Interviewer: Which surface does this 77-residue minibinder cover on its target, a DUF3108 domain-containing protein from Alcanivoracaceae?

Target: MQIRARNMLGEIRETTRFSWTEECLPQSLYYGNYRRGLGRERQATLTLDQRTGLATLTRNGEFSREFEIDADTTDILSQTLALQCLLQRGESGATTLDVASERRREPMTYQRLGEERVRTAAGRFNAVKLERVRDDDSGRRTLLWFAPELDYTLVRMIQDNGDDEYELELKRR

Starting binder: MSEEVEVTLIAEIDEDGKVTFTLTVEKPEDAAPIRVAVINPDDLEELAELLEEGKERAVLDFSAESPDGLVYSLRKR

Designer: It covers two exposed strand edges and the partly hydrophobic surface between them. The binder's first strand pairs with target residues Gly10 to Phe18, its last strand pairs with Glu165 to Arg172, and a loop and helix lie between. All structures and outcomes here are computed, not measured.

Interviewer: The starting binder is the current lead. Would threonine in place of Glu6, alanine in place of Pro41 and valine in place of Ala48 help or hurt?

Designer: Neither, by prediction. Thr6 gives up a salt bridge to target Arg17, and Ala41 keeps target Met157 but loses Thr142. Those contacts seem dispensable in this combination.

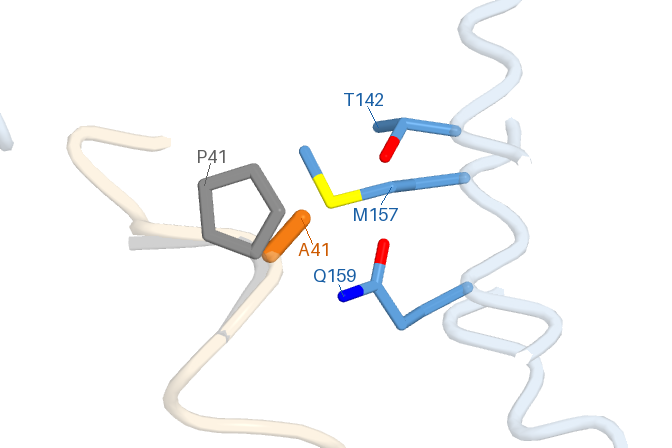
Alanine in place of Pro41 near target Thr142, Met157 and Gln159, with the old side chain gray, the new orange and target residues blue. Dashes in these pictures mark polar contacts in a single prediction; the text follows the consensus of the predictions, so the two can differ.

Interviewer: Would threonine in place of Glu12, histidine in place of Asn40 and tryptophan in place of Tyr72 leave binding unaffected?

Designer: Essentially, in the model. Thr12 loses a salt bridge to target Arg6 but escapes the like charge of Glu11. His40 hydrogen-bonds to target Gln79 instead of Glu14, and Trp72 preserves the bond to target Leu154's backbone.

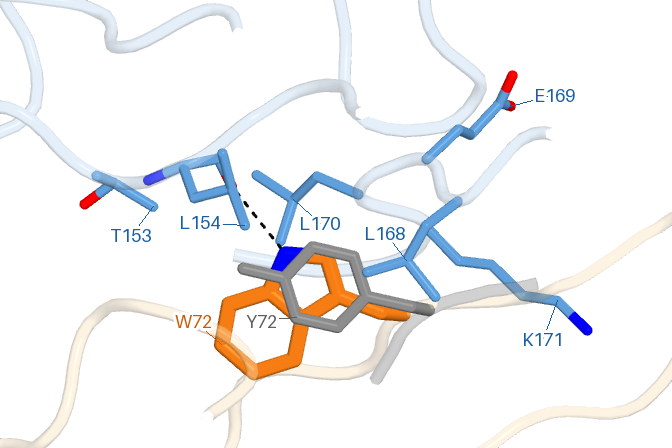
Tryptophan in place of Tyr72, with target Leu154 and Leu168 to Lys171.

Interviewer: Do valine in place of Ile13 and phenylalanine in place of Leu74 enhance affinity?

Designer: No, predicted affinity is comparable. Val13 adds backbone pairing with target Leu9, while Phe74 exchanges target Leu168 for Tyr166, one hydrophobic contact for another.

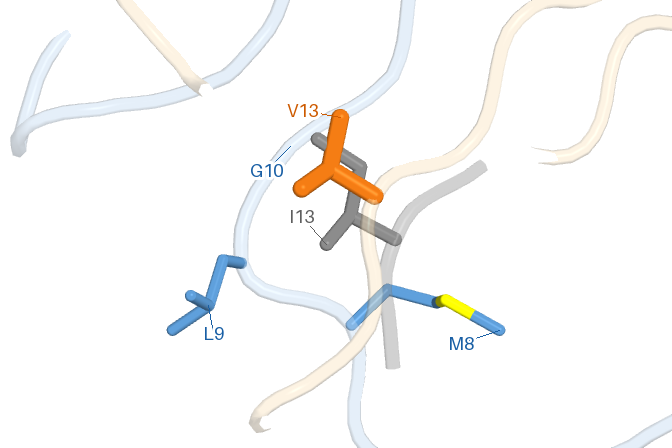
Valine in place of Ile13, with target Met8, Leu9 and Gly10.

Interviewer: With glutamine in place of Ala37 and alanine in place of Leu44, which way would binding move?

Designer: Probably nowhere; the prediction stays flat. Gln37 adds hydrogen bonds to target Gln84 and Leu154's backbone. Little Ala44 touches target Tyr166 but abandons Met157, Gln159 and Leu168, so gain and loss may cancel.

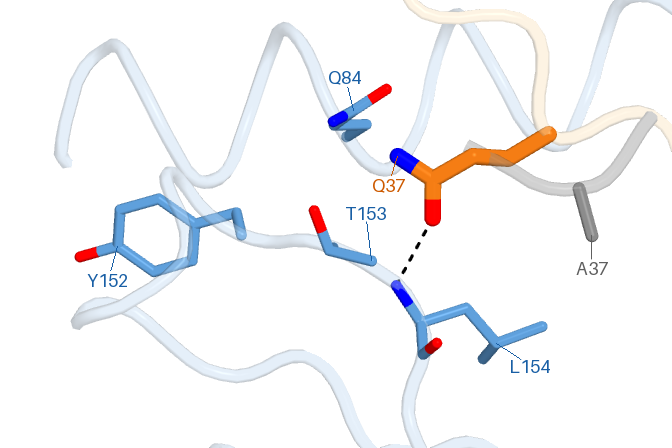
Glutamine in place of Ala37, with target Gln84, Thr153 and Leu154.

Interviewer: Do glutamine in place of Glu15 and leucine in place of Ile39 make a better or worse binder?

Designer: Neither, as modelled. Gln15 shifts from target Met8 to Asn7, and Leu39 rests against target Leu168 just as the similarly sized isoleucine does.

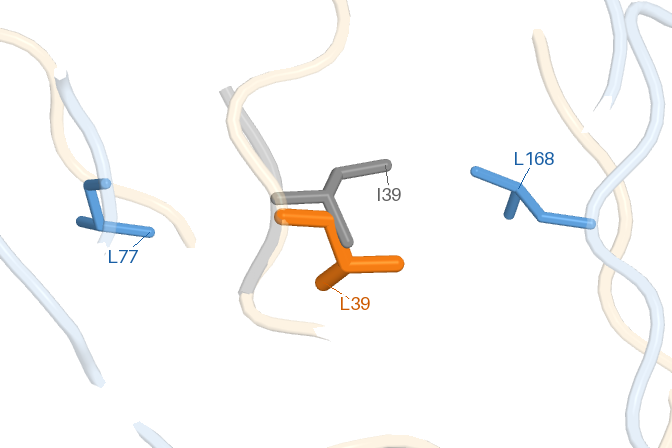
Leucine in place of Ile39, with target Leu77 and Leu168.

Interviewer: My colleague thinks alanine in place of Leu9 and lysine in place of Glu46 weaken binding. Is that so?

Designer: No, computed binding is comparable. Ala9 retains backbone pairing with target Glu14. Lys46 replaces salt bridges to target Arg35 and Arg42 with like-charge neighbors, and the contacts don't explain why that is tolerated.

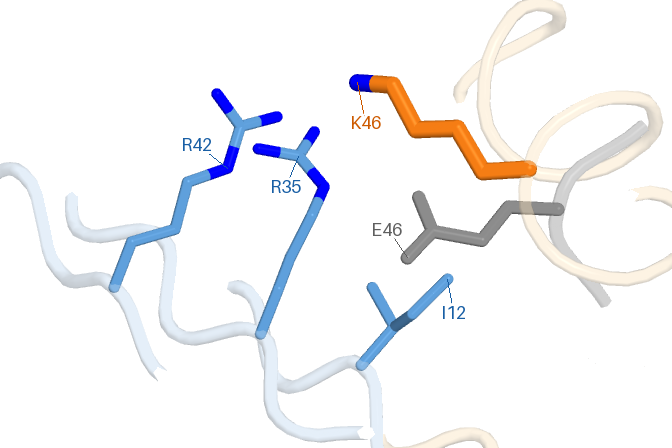
Lysine in place of Glu46, with target Ile12, Arg35 and Arg42.

Interviewer: Would glutamine in place of Glu46, leucine in place of Ser73 and histidine in place of Lys76 help or hurt?

Designer: Neither is predicted. Hydrogen bonds replace salt bridges, from Gln46 to target Arg35 and from His76 to target Asp164, perhaps an adequate substitute. Leu73 keeps its backbone pairing with target Glu169 and now leans against it.

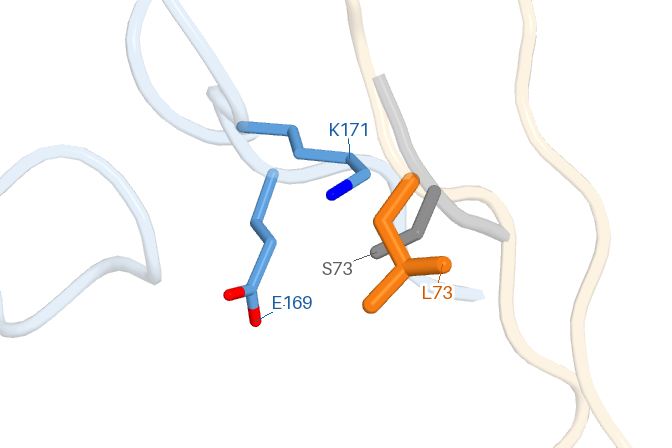
Leucine in place of Ser73, with target Glu169 and Lys171.

Interviewer: Would valine in place of Ile13 and phenylalanine in place of Asp43 leave binding unaffected?

Designer: Yes, little change is expected. Phe43 lies against target Ile12 and Glu14, removing both a repulsion from Glu14 and a salt bridge to Arg35. Val13 pairs only with target Gly10 this time.

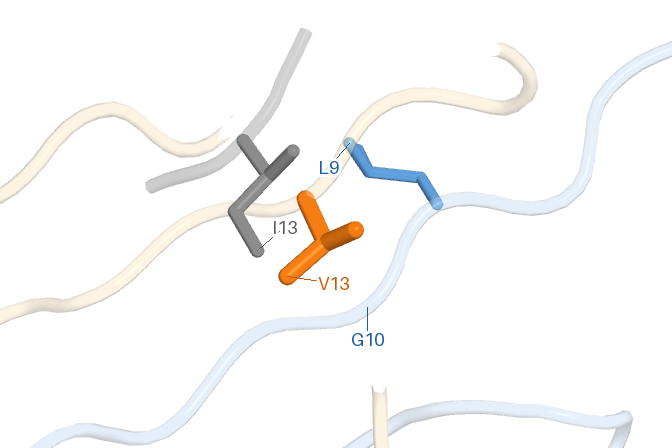
Valine in place of Ile13, with target Leu9 and Gly10.

Interviewer: Do phenylalanine in place of Val5, lysine in place of Val36 and arginine in place of Lys76 enhance affinity?

Designer: No, modelled affinity is similar. Phe5 still meets target Phe18 and Trp20, and Arg76 conserves the salt bridge to target Asp164. Lys36 loses target Leu81, apparently at little net cost.

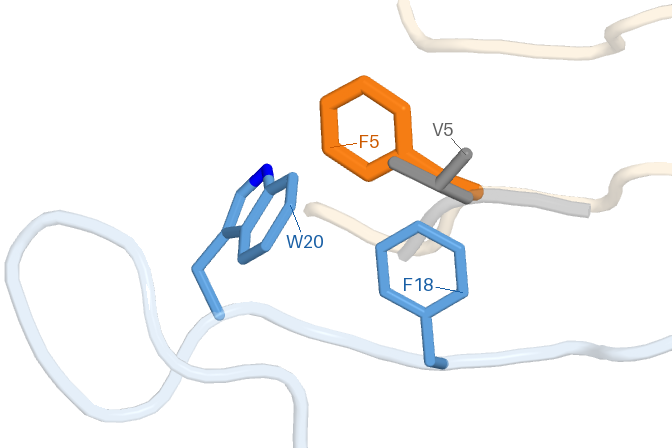
Phenylalanine in place of Val5, with target Phe18 and Trp20.

Interviewer: Suppose the current lead acquires lysine in place of Arg35 and serine in place of Asp43. Where does binding go?

Designer: It stays level in the prediction. Binder position 35 only grazes the target either way. Ser43 hydrogen-bonds to target Glu14 and Arg35, where aspartate repels one and attracts the other.

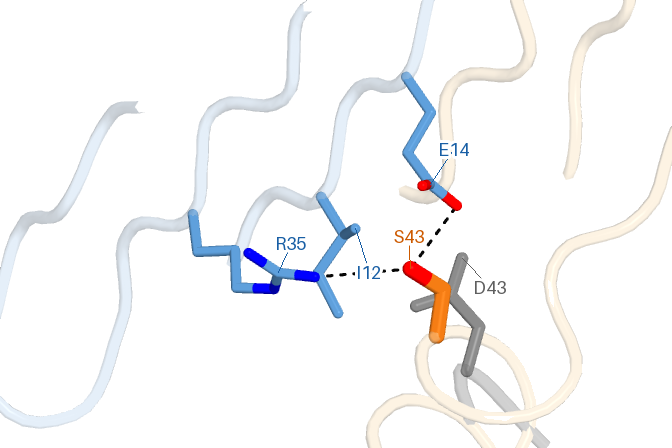
Serine in place of Asp43, with target Ile12, Glu14 and Arg35.

Interviewer: Do alanine in place of Leu9, valine in place of Ile13 and arginine in place of Ser73 make a better or worse binder?

Designer: A far better one by prediction, and this becomes the current lead. All three keep their backbone pairing, Val13 adds pairing with target Leu9, and binder Asp42 gains a salt bridge to target Arg140. Arg73 might complement target Glu169's charge, though no salt bridge appears. It is the only mutation not seen in a neutral trial, but nothing isolates it, and the contacts hardly explain so large a gain.

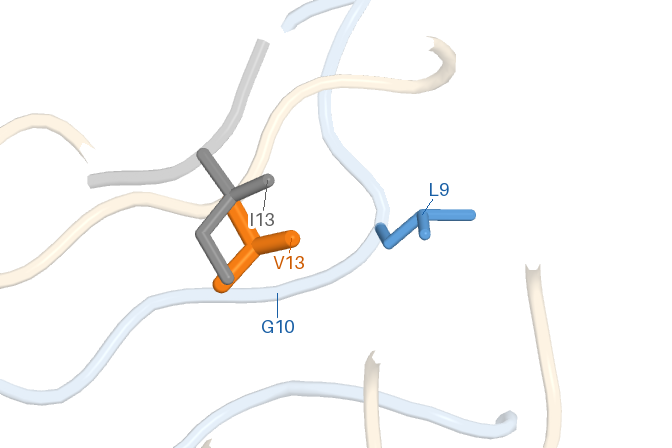
Valine in place of Ile13, with target Leu9 and Gly10.

Interviewer: My colleague expects weaker binding with threonine in place of Val5, methionine in place of Ala48 and serine in place of Arg75. Do you?

Designer: Yes, predicted binding is far weaker. Polar Thr5 loses target Trp20, which both valine and phenylalanine reach, and Ser75 forfeits the salt bridge to target Glu167. Either could matter. Met48 still touches target Tyr166.

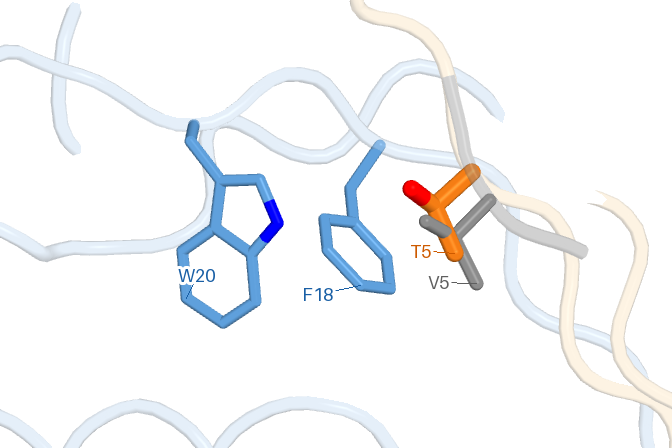
Threonine in place of Val5, with target Phe18 and Trp20.

Interviewer: Would lysine in place of Glu12, valine in place of Leu60 and isoleucine in place of Val71 help or hurt?

Designer: They hurt badly in the model. Shorter Val60 loses target Tyr166, and binder Asp42 loses target Arg140. Yet Lys12 removes a repulsion from target Glu11, and Ile71 keeps target Lys171 and Arg172, so the size of the drop is unexplained.

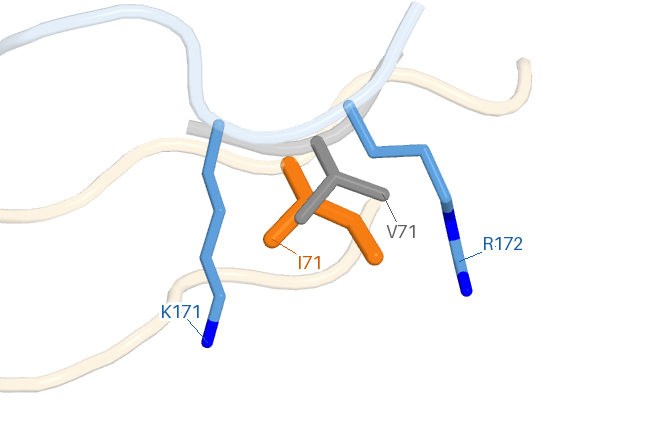
Isoleucine in place of Val71, with target Lys171 and Arg172.

Interviewer: Would phenylalanine in place of Asp43 and aspartate in place of Glu45 leave binding unaffected?

Designer: No, computed binding drops. Asp45 keeps its polar bonds but no longer nestles against target Asn161 and Tyr166, while Phe43 loses the salt bridge to target Arg35. Phe43 is tolerated in an earlier combination, which casts suspicion on the shortening at 45 without settling it.

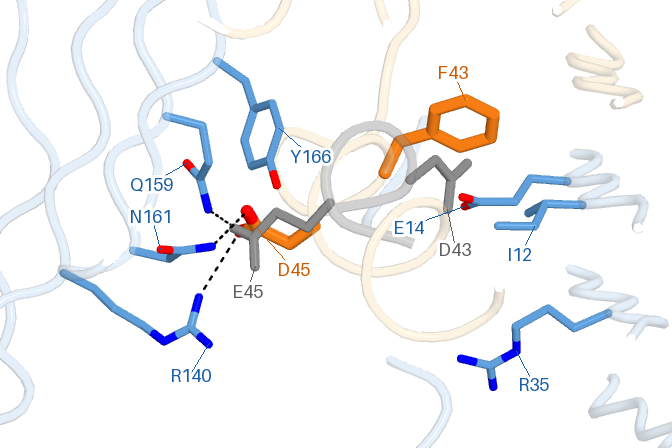
Aspartate in place of Glu45 and phenylalanine in place of Asp43, with target Ile12, Arg35, Arg140 and Tyr166.

Interviewer: Do glutamine in place of Glu6, threonine in place of Asp14 and leucine in place of Glu45 enhance affinity?

Designer: No, predicted affinity is greatly diminished. Leu45 touches target Tyr166 but cannot form the salt bridge to Arg140 or hydrogen bonds to Gln159 and Asn161. Gln6 loses its salt bridge to target Arg17, a loss tolerated with threonine, and position 14 makes little contact either way. Position 45 is again my suspect.

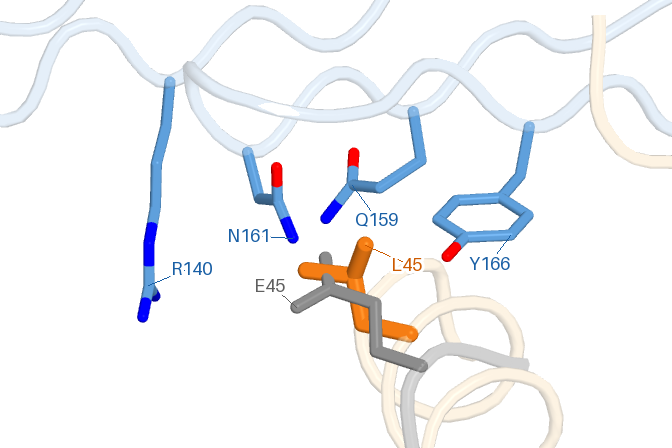
Leucine in place of Glu45, with target Arg140, Gln159, Asn161 and Tyr166.

Interviewer: With arginine in place of Ile34 and phenylalanine in place of Leu74, which way would binding move?

Designer: Upward, the model says, making this the current lead. In the loop, Arg34 stays against target Trp20 and adds a hydrogen bond to Glu23's backbone, plausibly thanks to its long stem and polar tip. Binder Glu3 and Val36 also reach that tryptophan. Phe74 keeps target Leu168, and neither mutation is isolated.

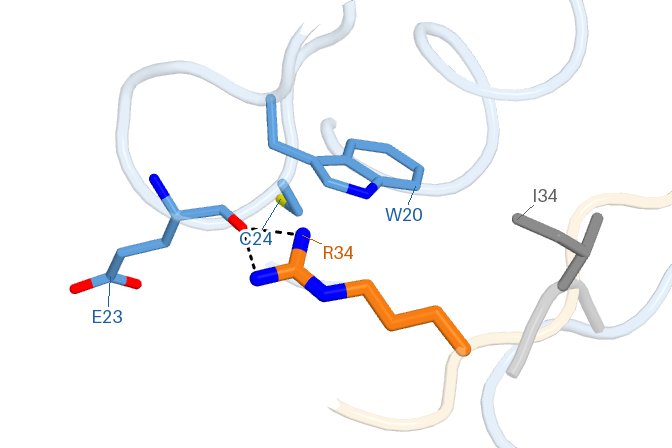
Arginine in place of Ile34, with target Trp20, Glu23 and Cys24, the old binder laid onto the new pose.

Interviewer: Do serine in place of Ala37 and glutamate in place of Asp42 make a better or worse binder?

Designer: Neither; predicted binding holds steady. Position 37 only brushes target Thr80 and Leu81 either way. Glu42 loses a hydrogen bond to target Gln159, seemingly a minor one.

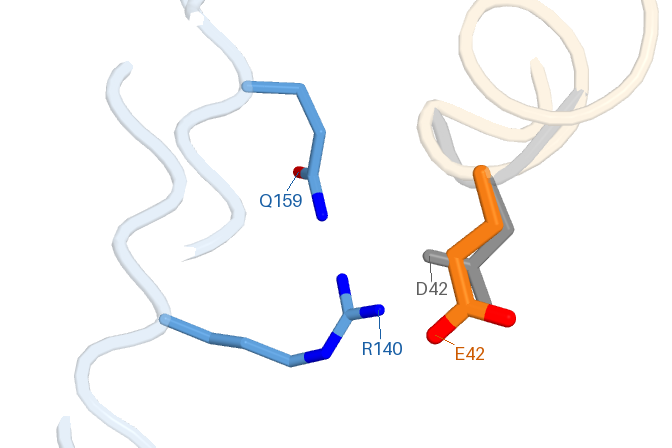
Glutamate in place of Asp42, with target Arg140 and Gln159.

Interviewer: My colleague suspects that threonine in place of Ile10, serine in place of Ala37 and lysine in place of Glu46 weaken binding. Do they?

Designer: Yes, severely in the prediction. Thr10 trades target Arg13 for Glu11. Lys46 loses target Ile12 and both salt bridges, and binder Asp43 loses target Ile12 and Arg35. Since Ser37 and Lys46 each appear in neutral trials, Thr10 or the combination may be responsible.

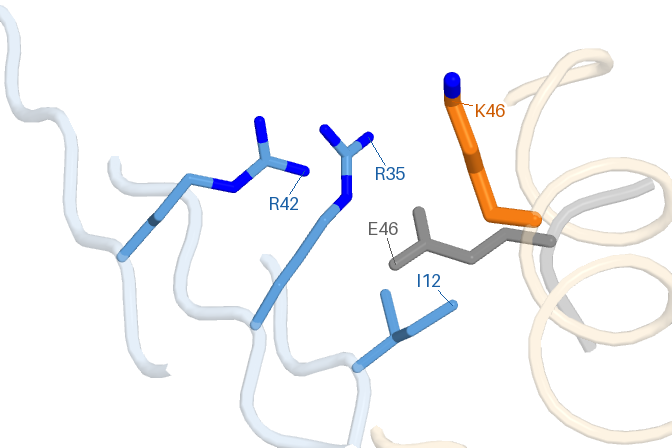
Lysine in place of Glu46, with target Ile12, Arg35 and Arg42.

Interviewer: Which design is best overall?

Designer: The current lead, carrying Ala9, Val13, Arg34, Arg73 and Phe74. It is predicted to bind far better than the starting binder, with a confidently modelled interface.

Final binder: MSEEVEVTAIAEVDEDGKVTFTLTVEKPEDAAPRRVAVINPDDLEELAELLEEGKERAVLDFSAESPDGLVYRFRKR

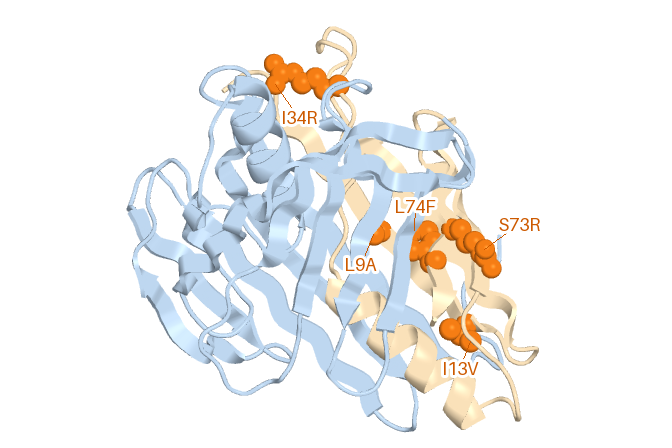
The final complex, target pale blue and binder pale orange, with side chains that differ from the start as orange spheres.

Interviewer: What does this target want from a binder?

Designer: The predictions favor backbone pairing along both edges, through binder positions 5 to 13 and 71 to 77. They favor a hydrophobic side chain at 5 for target Phe18 and Trp20, arginine at 34 for Trp20 and Glu23, and an aromatic at 72 beside Leu168 and Leu170. Glutamate at 45 suits target Arg140, Gln159 and Asn161, while arginine at 75 suits Glu167. Small side chains at 9 and 13 with arginine at 73 do well together.

They disfavor threonine at 5 or 10, shortening or neutralizing Glu45, and trimming Leu60 or Arg75. Each of those warnings comes from combined mutations, so each remains an inference.